# Design review: a minibinder against an Acidobacteriota PI3K/PI4K domain protein

The target is a PI3K/PI4K catalytic domain-containing protein from an Acidobacteriota bacterium.

Target sequence: MKFADGRTEVNFVDSYKYNLAAYALAELIGFDDMMPVYVERKVDGKTGSLSWWLPVKMDDVERMSKKIEPPDKDSWNNQMYKIRVFDNLVYDTDPNLTNVLIGEDWKLWRVDFSRGFRTFKEVKDPKDLVRCDRQLLEKLKALNANDLTEKTKGYLTKDEVKGVMARRDKIVERFQKLIAEKGENEVLY

Starting binder: MIWDIDEASFRHPESDSPSAIIASLLAAGFEVSIHRDDDKNEIFLFFERNGTIVPFRFKYEPD

Structure prediction before any mutation:
């Protein structure tokens, strides 16, 4: 981000379309309960993504700086595991903890995907893939390219869809390897 | 499903469309103000009534 007038730099990809793609993908795999609804709308003559500004107590950067610990560490960890899986799936190039919002009930929300969906076939942060929600893993296995293409039509390119599918394969392979090494109950929850 | 403006939960997919929520807020007499952040290509919409503020974020691409 380098220009005072709000425009993205030519060699930098930052688009509202990736919020819409992220929401579509989240619906396919059951992650949408951890993010705001994004809809495409025209506001003041501009086309973009519209979402709620969630009523939260703080973001995760603020929590860490103030050294506030979650009251239920298992619940916190289970939510963060889901966020890390989704972030690796979309290849978020800006691992910014200001995009992890904390609600009053300590529910976590992942927001702002405008820099996601790079076409790399490897996951960005495989060290973060240590545990996975059972239903999320089953939904990842079931995700198919045709459904993703149709649900993200107009938002993702063919190469961006291929990137998601390749990273999906890597995420499933990672958890299958962990299960083989540590046992199902140590990896899935 | 009954949408409830007085609750903090705007997360139910079918009832949680930002556009439908905005229409309900306007019908309930909320006043809107607009705030631009041209550096980030964002517009913030604040719906306010009797000290209650319901904010929305809009991300766009430059012309």

The structures and binding effects described here, however plausible, are computed rather than measured.

## Design 1

The starting binder, the first baseline, takes three substitutions: Arg11 to Lys in strand 2, Ile21 to Val in helix 1 and Pro55 to Ala in strand 5. Arg11 has no steady target contact, Ile21 rests on target Trp52, and Pro55 lies against target Trp53, sharing a backbone hydrogen bond with it.

Swapping in all three is predicted to leave an about equally good binder, so the baseline stands. Val21 and Ala55 keep those contacts, which suggests that smaller side chains suffice here.

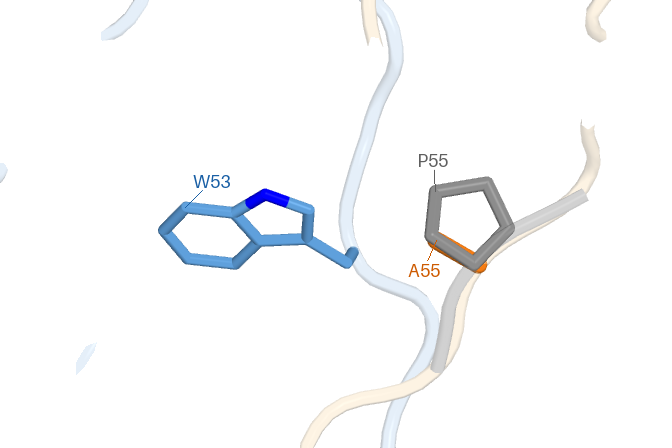
Pro55 to Ala beside target Trp53, with the old side chain gray, the new one orange and the target blue. Dashes in these pictures mark polar contacts in a single prediction; the text goes by what most predictions agree on, which may be fewer bonds.

## Design 2

The binder changes Lys59 to Leu in strand 5 and Tyr60 to Lys in the following loop. Lys59 forms a salt bridge with target Asp14, touches target Tyr16 and pairs its backbone with target Ser49. Tyr60 leans on target Lys46.

On this prediction, the pair makes binding little different, and neither is kept. Leu59 gives up only the salt bridge, and Lys60 still touches Lys46. Binder Glu61 trades its hydrogen bond to target Ser15 for a backbone bond to target Thr47, while binder Asp63 gains a salt bridge to Lys46. Gains and losses may cancel.

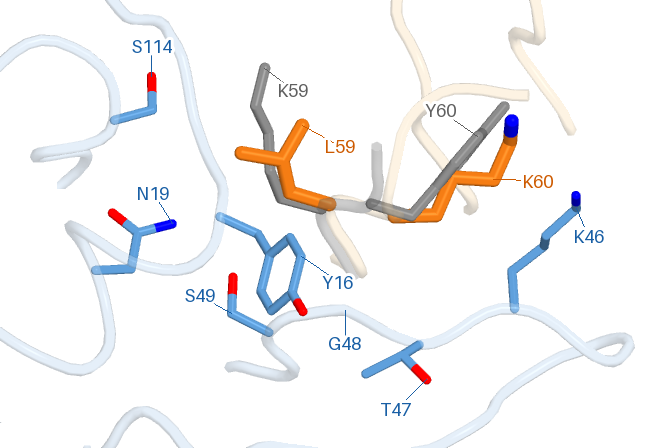
Lys59 to Leu and Tyr60 to Lys near target Tyr16, Lys46, Thr47 and Ser49.

## Design 3

Ser19 to Thr alters a residue in the binder's helix 1 that hydrogen-bonds to target Arg41.

In terms of predicted binding, this is neither a gain nor a loss, and Ser19 stays. Thr19 makes the same bond, and its extra methyl group appears to add nothing.

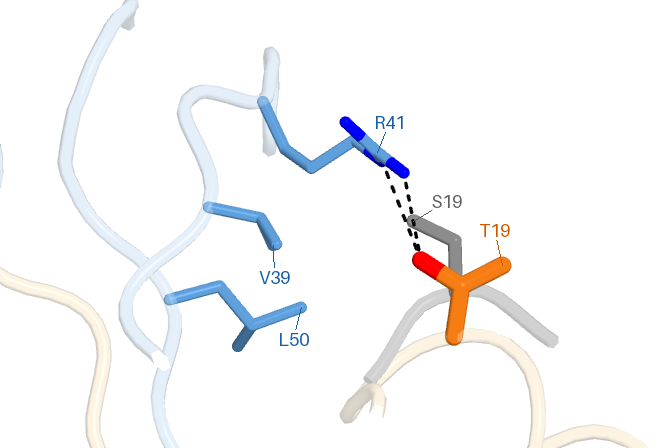
Ser19 to Thr beside target Val39, Arg41 and Leu50.

## Design 4

This design combines Leu45 to Asn in strand 4 with Phe58 to Pro in strand 5. Binder Leu45 only grazes target Leu50, whereas Phe58 nestles among the target's Arg41, Val43 and Lys46 through Leu50.

Against the baseline, the pair is predicted to leave a far poorer binder and is discarded. No reliable bound structure emerges. Proline lacks a backbone NH and may distort the strand that pairs with the target, but the polar Asn45 could also disturb the fold.

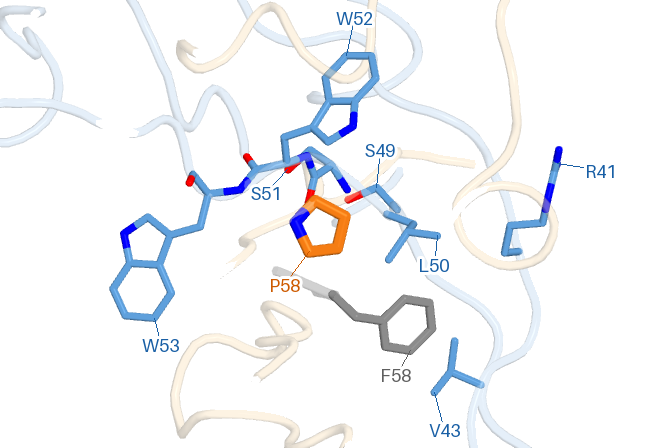
Phe58 to Pro, laid onto the baseline pose near target Arg41, Val43 and Leu50.

## Design 5

Phe46 to Tyr adds a hydroxyl to a ring in the binder's strand 4 that lies against target Trp53.

Swapping in tyrosine is expected to leave the binder about as good, and Phe46 stays. The binder shifts, and Tyr46 has no steady target contact, so this particular contact with Trp53 seems dispensable.

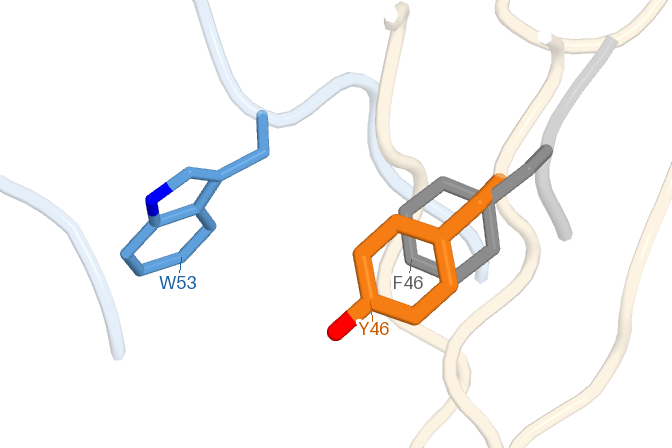
Phe46 to Tyr with target Trp53.

## Design 6

Glu61 to Asp shortens an acidic side chain in the binder's C-terminal loop. Glu61 hydrogen-bonds to target Ser15 and rests against both it and target Tyr16.

On this prediction, the substitution makes binding stronger, and the design becomes the baseline. Asp61 keeps those contacts and adds a hydrogen bond to the backbone of Tyr16, although binder Phe10 leaves target Trp52. The shorter chain probably places the carboxylate where a backbone NH can reach it.

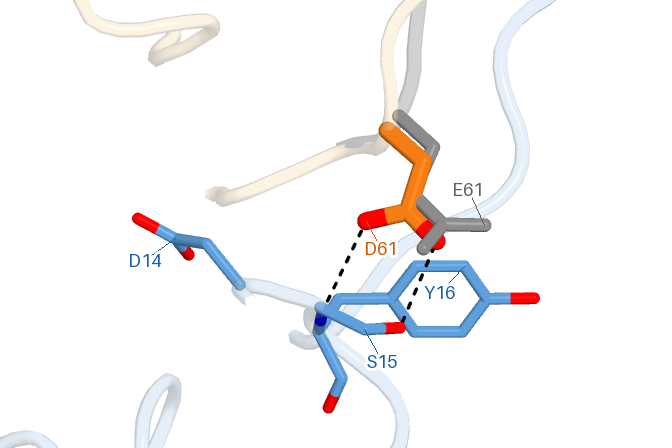
Glu61 to Asp beside target Asp14, Ser15 and Tyr16.

## Design 7

Met1 to Arg and His12 to Phe, both in binder loops, accompany Phe56 to Tyr in strand 5. Met1 touches target Pro55, His12 has no steady partner on the target, and Phe56 sits against target Ser51 and Trp52.

In terms of predicted binding, this is a large step backward, and the baseline stands. Neither Arg1 nor Phe12 holds a target contact. Tyr56 additionally reaches target Leu50, while binder Pro18 loses Ser51. The hydroxyl may crowd this area, though this design alone cannot separate the substitutions.

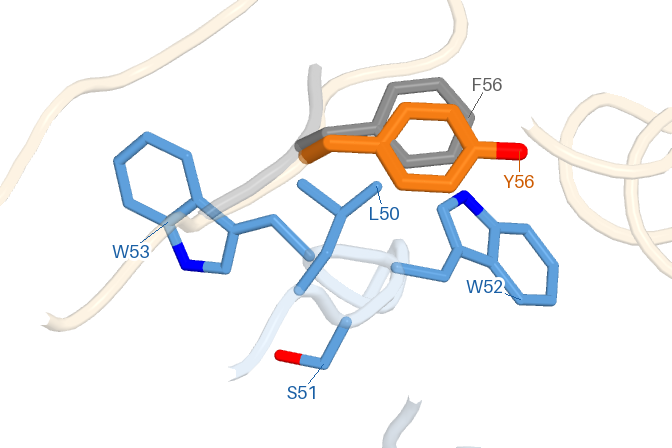
Phe56 to Tyr beside target Leu50, Ser51, Trp52 and Trp53.

## Design 8

Phe44 to Ile replaces a ring in the binder's strand 4 that rests on target Trp53.

Against the baseline, isoleucine is predicted to leave a much poorer binder, so Phe44 stays. The complex cannot be modelled with confidence. A short, branched side chain probably cannot supply the broad face that phenylalanine offers the tryptophan.

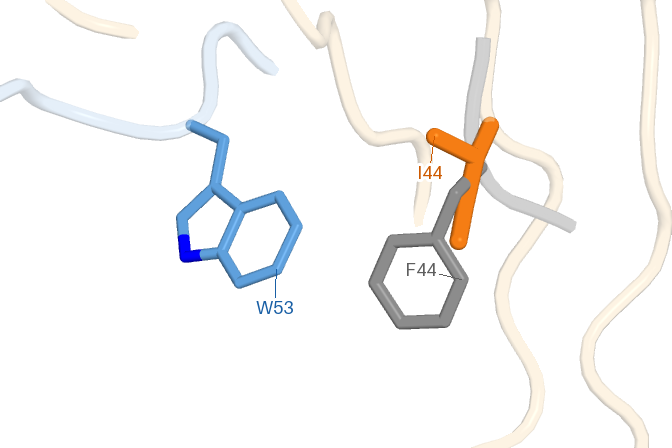
Phe44 to Ile, laid onto the baseline pose beside target Trp53.

## Design 9

Tyr60 to Glu puts an acid in the binder's C-terminal loop, where the ring leans on target Lys46.

Swapping in glutamate is predicted to leave a far weaker binder, and it is dropped. No dependable binding arrangement results, despite the opposite charge on Lys46. Lost packing may be responsible, as may added negative charge beside binder Asp61 and Asp63. Either fits the tolerance of the long, positive lysine in design 2.

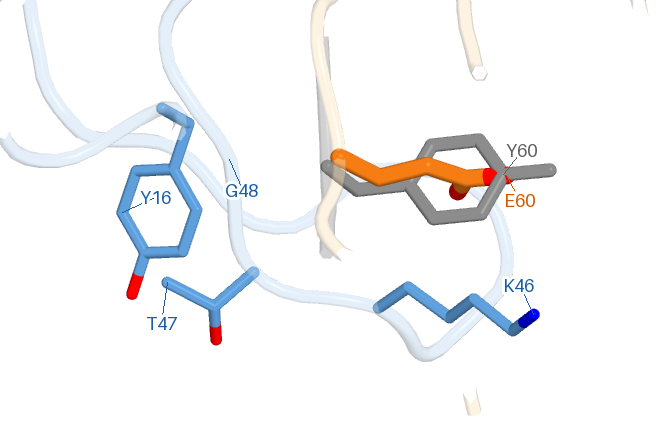
Tyr60 to Glu with target Tyr16, Lys46, Thr47 and Gly48.

## Design 10

Arg57 to Asp reverses a charge in the binder's strand 5, at a residue whose backbone pairs with target Ser51.

On this prediction, the reversal makes binding weaker, and Arg57 stays. Asp57 keeps the backbone bond and touches target Trp53, but the binder shifts: its Ile43 leaves target Val43, and its Phe46 leaves Trp53. Repulsion from nearby target Asp112 is one possible cause.

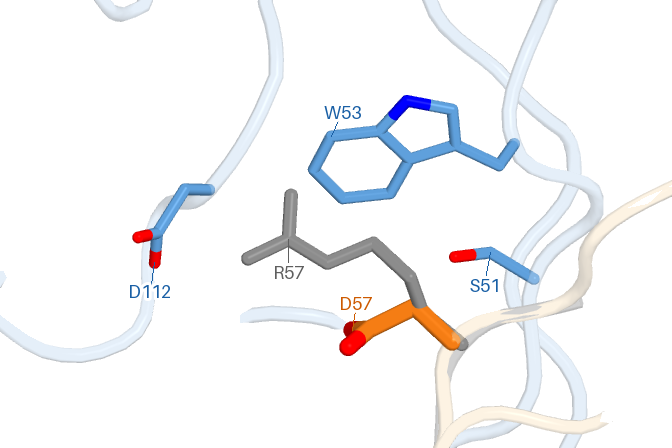
Arg57 to Asp with target Ser51, Trp53 and Asp112.

## Design 11

Phe56 to Tyr now comes alone, at the binder's strand 5 position facing target Ser51 and Trp52.

In terms of computed binding, it is a large step backward and is not kept. As in design 7, Tyr56 reaches target Leu50 and binder Pro18 loses Ser51. The hydroxyl is therefore enough to cause a large predicted loss, probably because this snug site has little room for an added polar group.

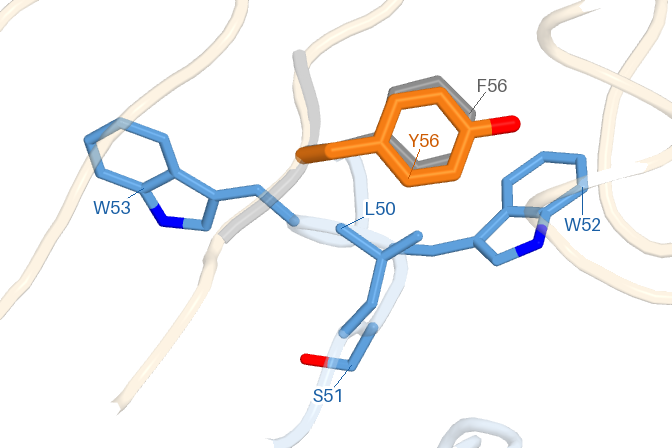
Phe56 to Tyr alone, beside target Leu50, Ser51 and Trp52.

## Design 12

Phe58 to Asp places a short acid in the binder's strand 5, where the ring contacts the target's Arg41, Val43 and Lys46 through Leu50.

Against the baseline, aspartate is predicted to leave a far poorer binder and is discarded. The binder's placement becomes uncertain. Burying a charge against Val43 and Leu50 likely costs more than the neighbouring basic residues can repay.

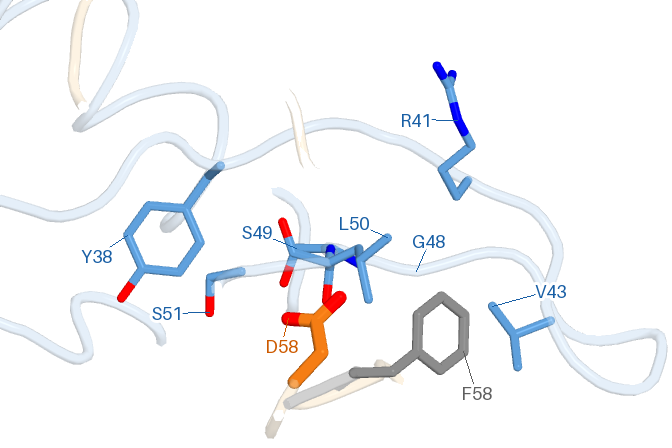
Phe58 to Asp, laid onto the baseline pose near target Arg41, Val43 and Leu50.

## Design 13

Two binder loops change, through Glu14 to Asp and Tyr60 to Thr. Glu14 lies against target Trp109, and Tyr60 against target Lys46.

Swapping in both is expected to leave a much weaker binder, so neither is kept. Binder Asp14 has no steady target contact, while Thr60 still touches Lys46. The binder shifts, and its Ile43 loses target Val43. Either smaller side chain could be responsible.

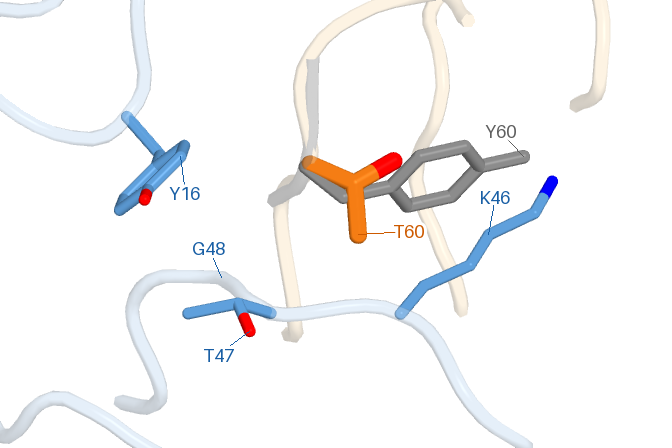
Tyr60 to Thr with target Tyr16, Lys46, Thr47 and Gly48.

## Design 14

Glu14 to Leu removes the charge from the binder loop residue that touches target Trp109.

On this prediction, leucine makes binding essentially no different, and Glu14 stays. Leu14 also touches Trp109, suggesting that this contact needs enough carbon surface rather than a negative charge.

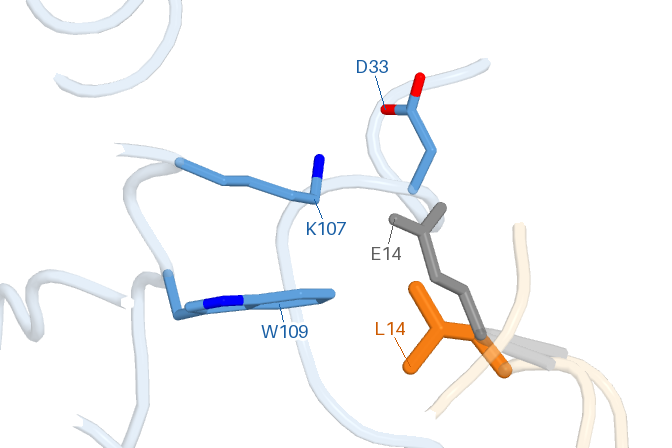
Glu14 to Leu with target Asp33, Lys107 and Trp109.

## Design 15

Asp16 to Thr, in a binder loop, joins Ser19 to Asn in helix 1. Asp16 only brushes target Val37, and Ser19 hydrogen-bonds to target Arg41.

In terms of predicted binding, the pair is an improvement, and both enter the baseline. The new residues keep the same partners, so the contacts do not explain the gain. An amide may meet Arg41 better than the hydroxyl of serine or threonine, or losing a charge near Val37 may help.

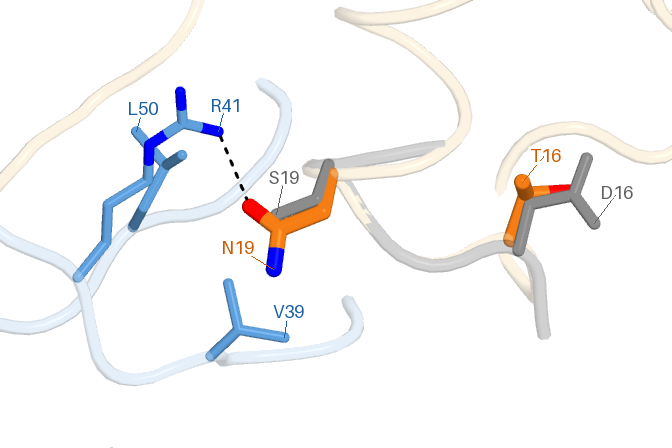
Ser19 to Asn and Asp16 to Thr with target Val39, Arg41 and Leu50.

## Design 16

The binder takes Ala8 to Val in strand 2, plus Val54 to Met and Phe58 to Leu in strand 5. Ala8 has no steady target contact, Val54 touches target Trp52, and Phe58 occupies the site around target Val43 and Leu50.

Against the baseline, the set is predicted to leave a better binder, and all three are carried forward. Val8 still lacks a steady contact, and Met54 keeps Trp52. Leu58 makes a narrower footprint, on target Arg41, Val43, Gly48 and Leu50. Target Lys46 now touches binder Ile43 and forms a salt bridge with binder Asp63. The smaller leucine may let that target strand settle closer, but no substitution can be credited alone.

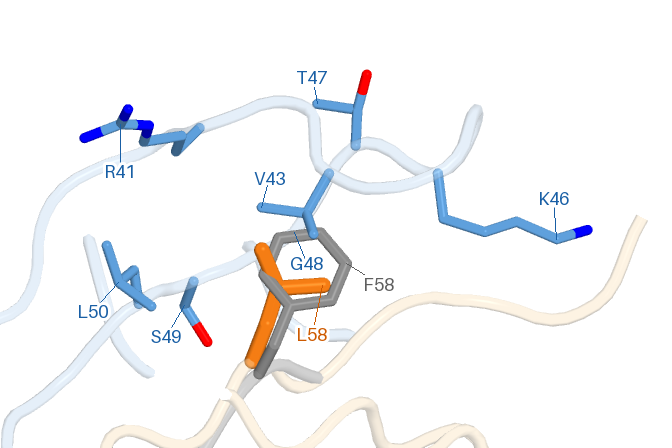
Phe58 to Leu among target Arg41, Val43, Lys46, Gly48 and Leu50.

## Design 17

Ser15 to Ala and Tyr60 to Met, in binder loops, accompany Phe56 to Leu in strand 5. Ser15 grazes target Val37, Tyr60 leans on target Lys46, and Phe56 covers target Ser51 and Trp52.

Swapping in these three is predicted to leave a far weaker binder, and the baseline stands. Ala15 and Met60 keep their partners, while Leu56 trades Ser51 for target Leu50. Binder helix 1 gains contacts with target Val39 and Trp52, but binder Trp3, Glu14 and Lys59 lose target Pro55, Trp52 and Asp14, respectively. Position 56 is a likely cause given design 11, though the other substitutions may contribute.

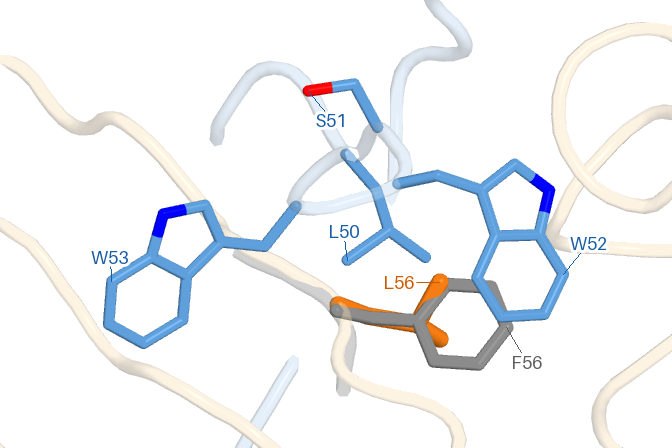
Phe56 to Leu beside target Leu50, Ser51, Trp52 and Trp53.

## What this target wants from a binder

The best overall is design 16, predicted to bind far better than the start. It carries Ala8 to Val, Asp16 to Thr, Ser19 to Asn, Val54 to Met, Phe58 to Leu and Glu61 to Asp.

Final binder: MIWDIDEVSFRHPESTSPNAIIASLLAAGFEVSIHRDDDKNEIFLFFERNGTIMPFRLKYDPD

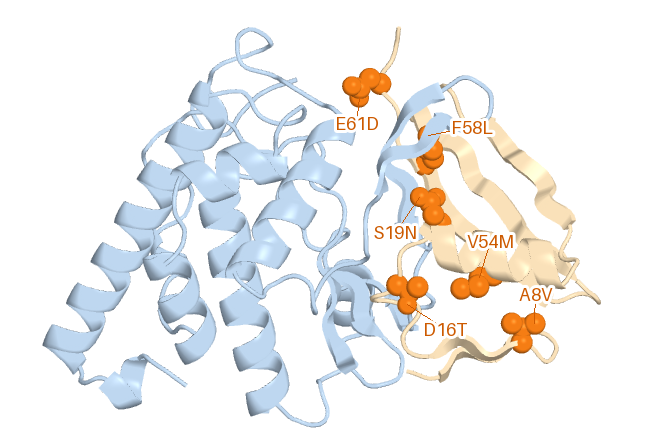
The final complex, with the target pale blue, the binder pale orange and the substituted side chains as orange spheres.

The predictions favor a binder strand whose backbone at positions 55, 57 and 59 pairs with target Trp53, Ser51 and Ser49. Around it, they favor phenylalanine at binder position 44 against Trp53, phenylalanine at 56 against target Ser51 and Trp52, and a hydrophobic residue such as leucine at 58 against target Val43 and Leu50. At the edges, they prefer binder Asp61 for target Ser15 and Tyr16, and binder Thr16 together with Asn19, the latter bonding to target Arg41. Tyrosine remains the best-supported choice at binder position 60, while positions 11, 14, 21, 46, 55 and 59 each tolerate some change.

The predictions disfavor tyrosine at binder position 56, isoleucine at 44, and acids at 57, 58 or 60, even where a basic target residue is close. Proline at 58 and leucine at 56 are also suspect, though both appear only alongside other substitutions.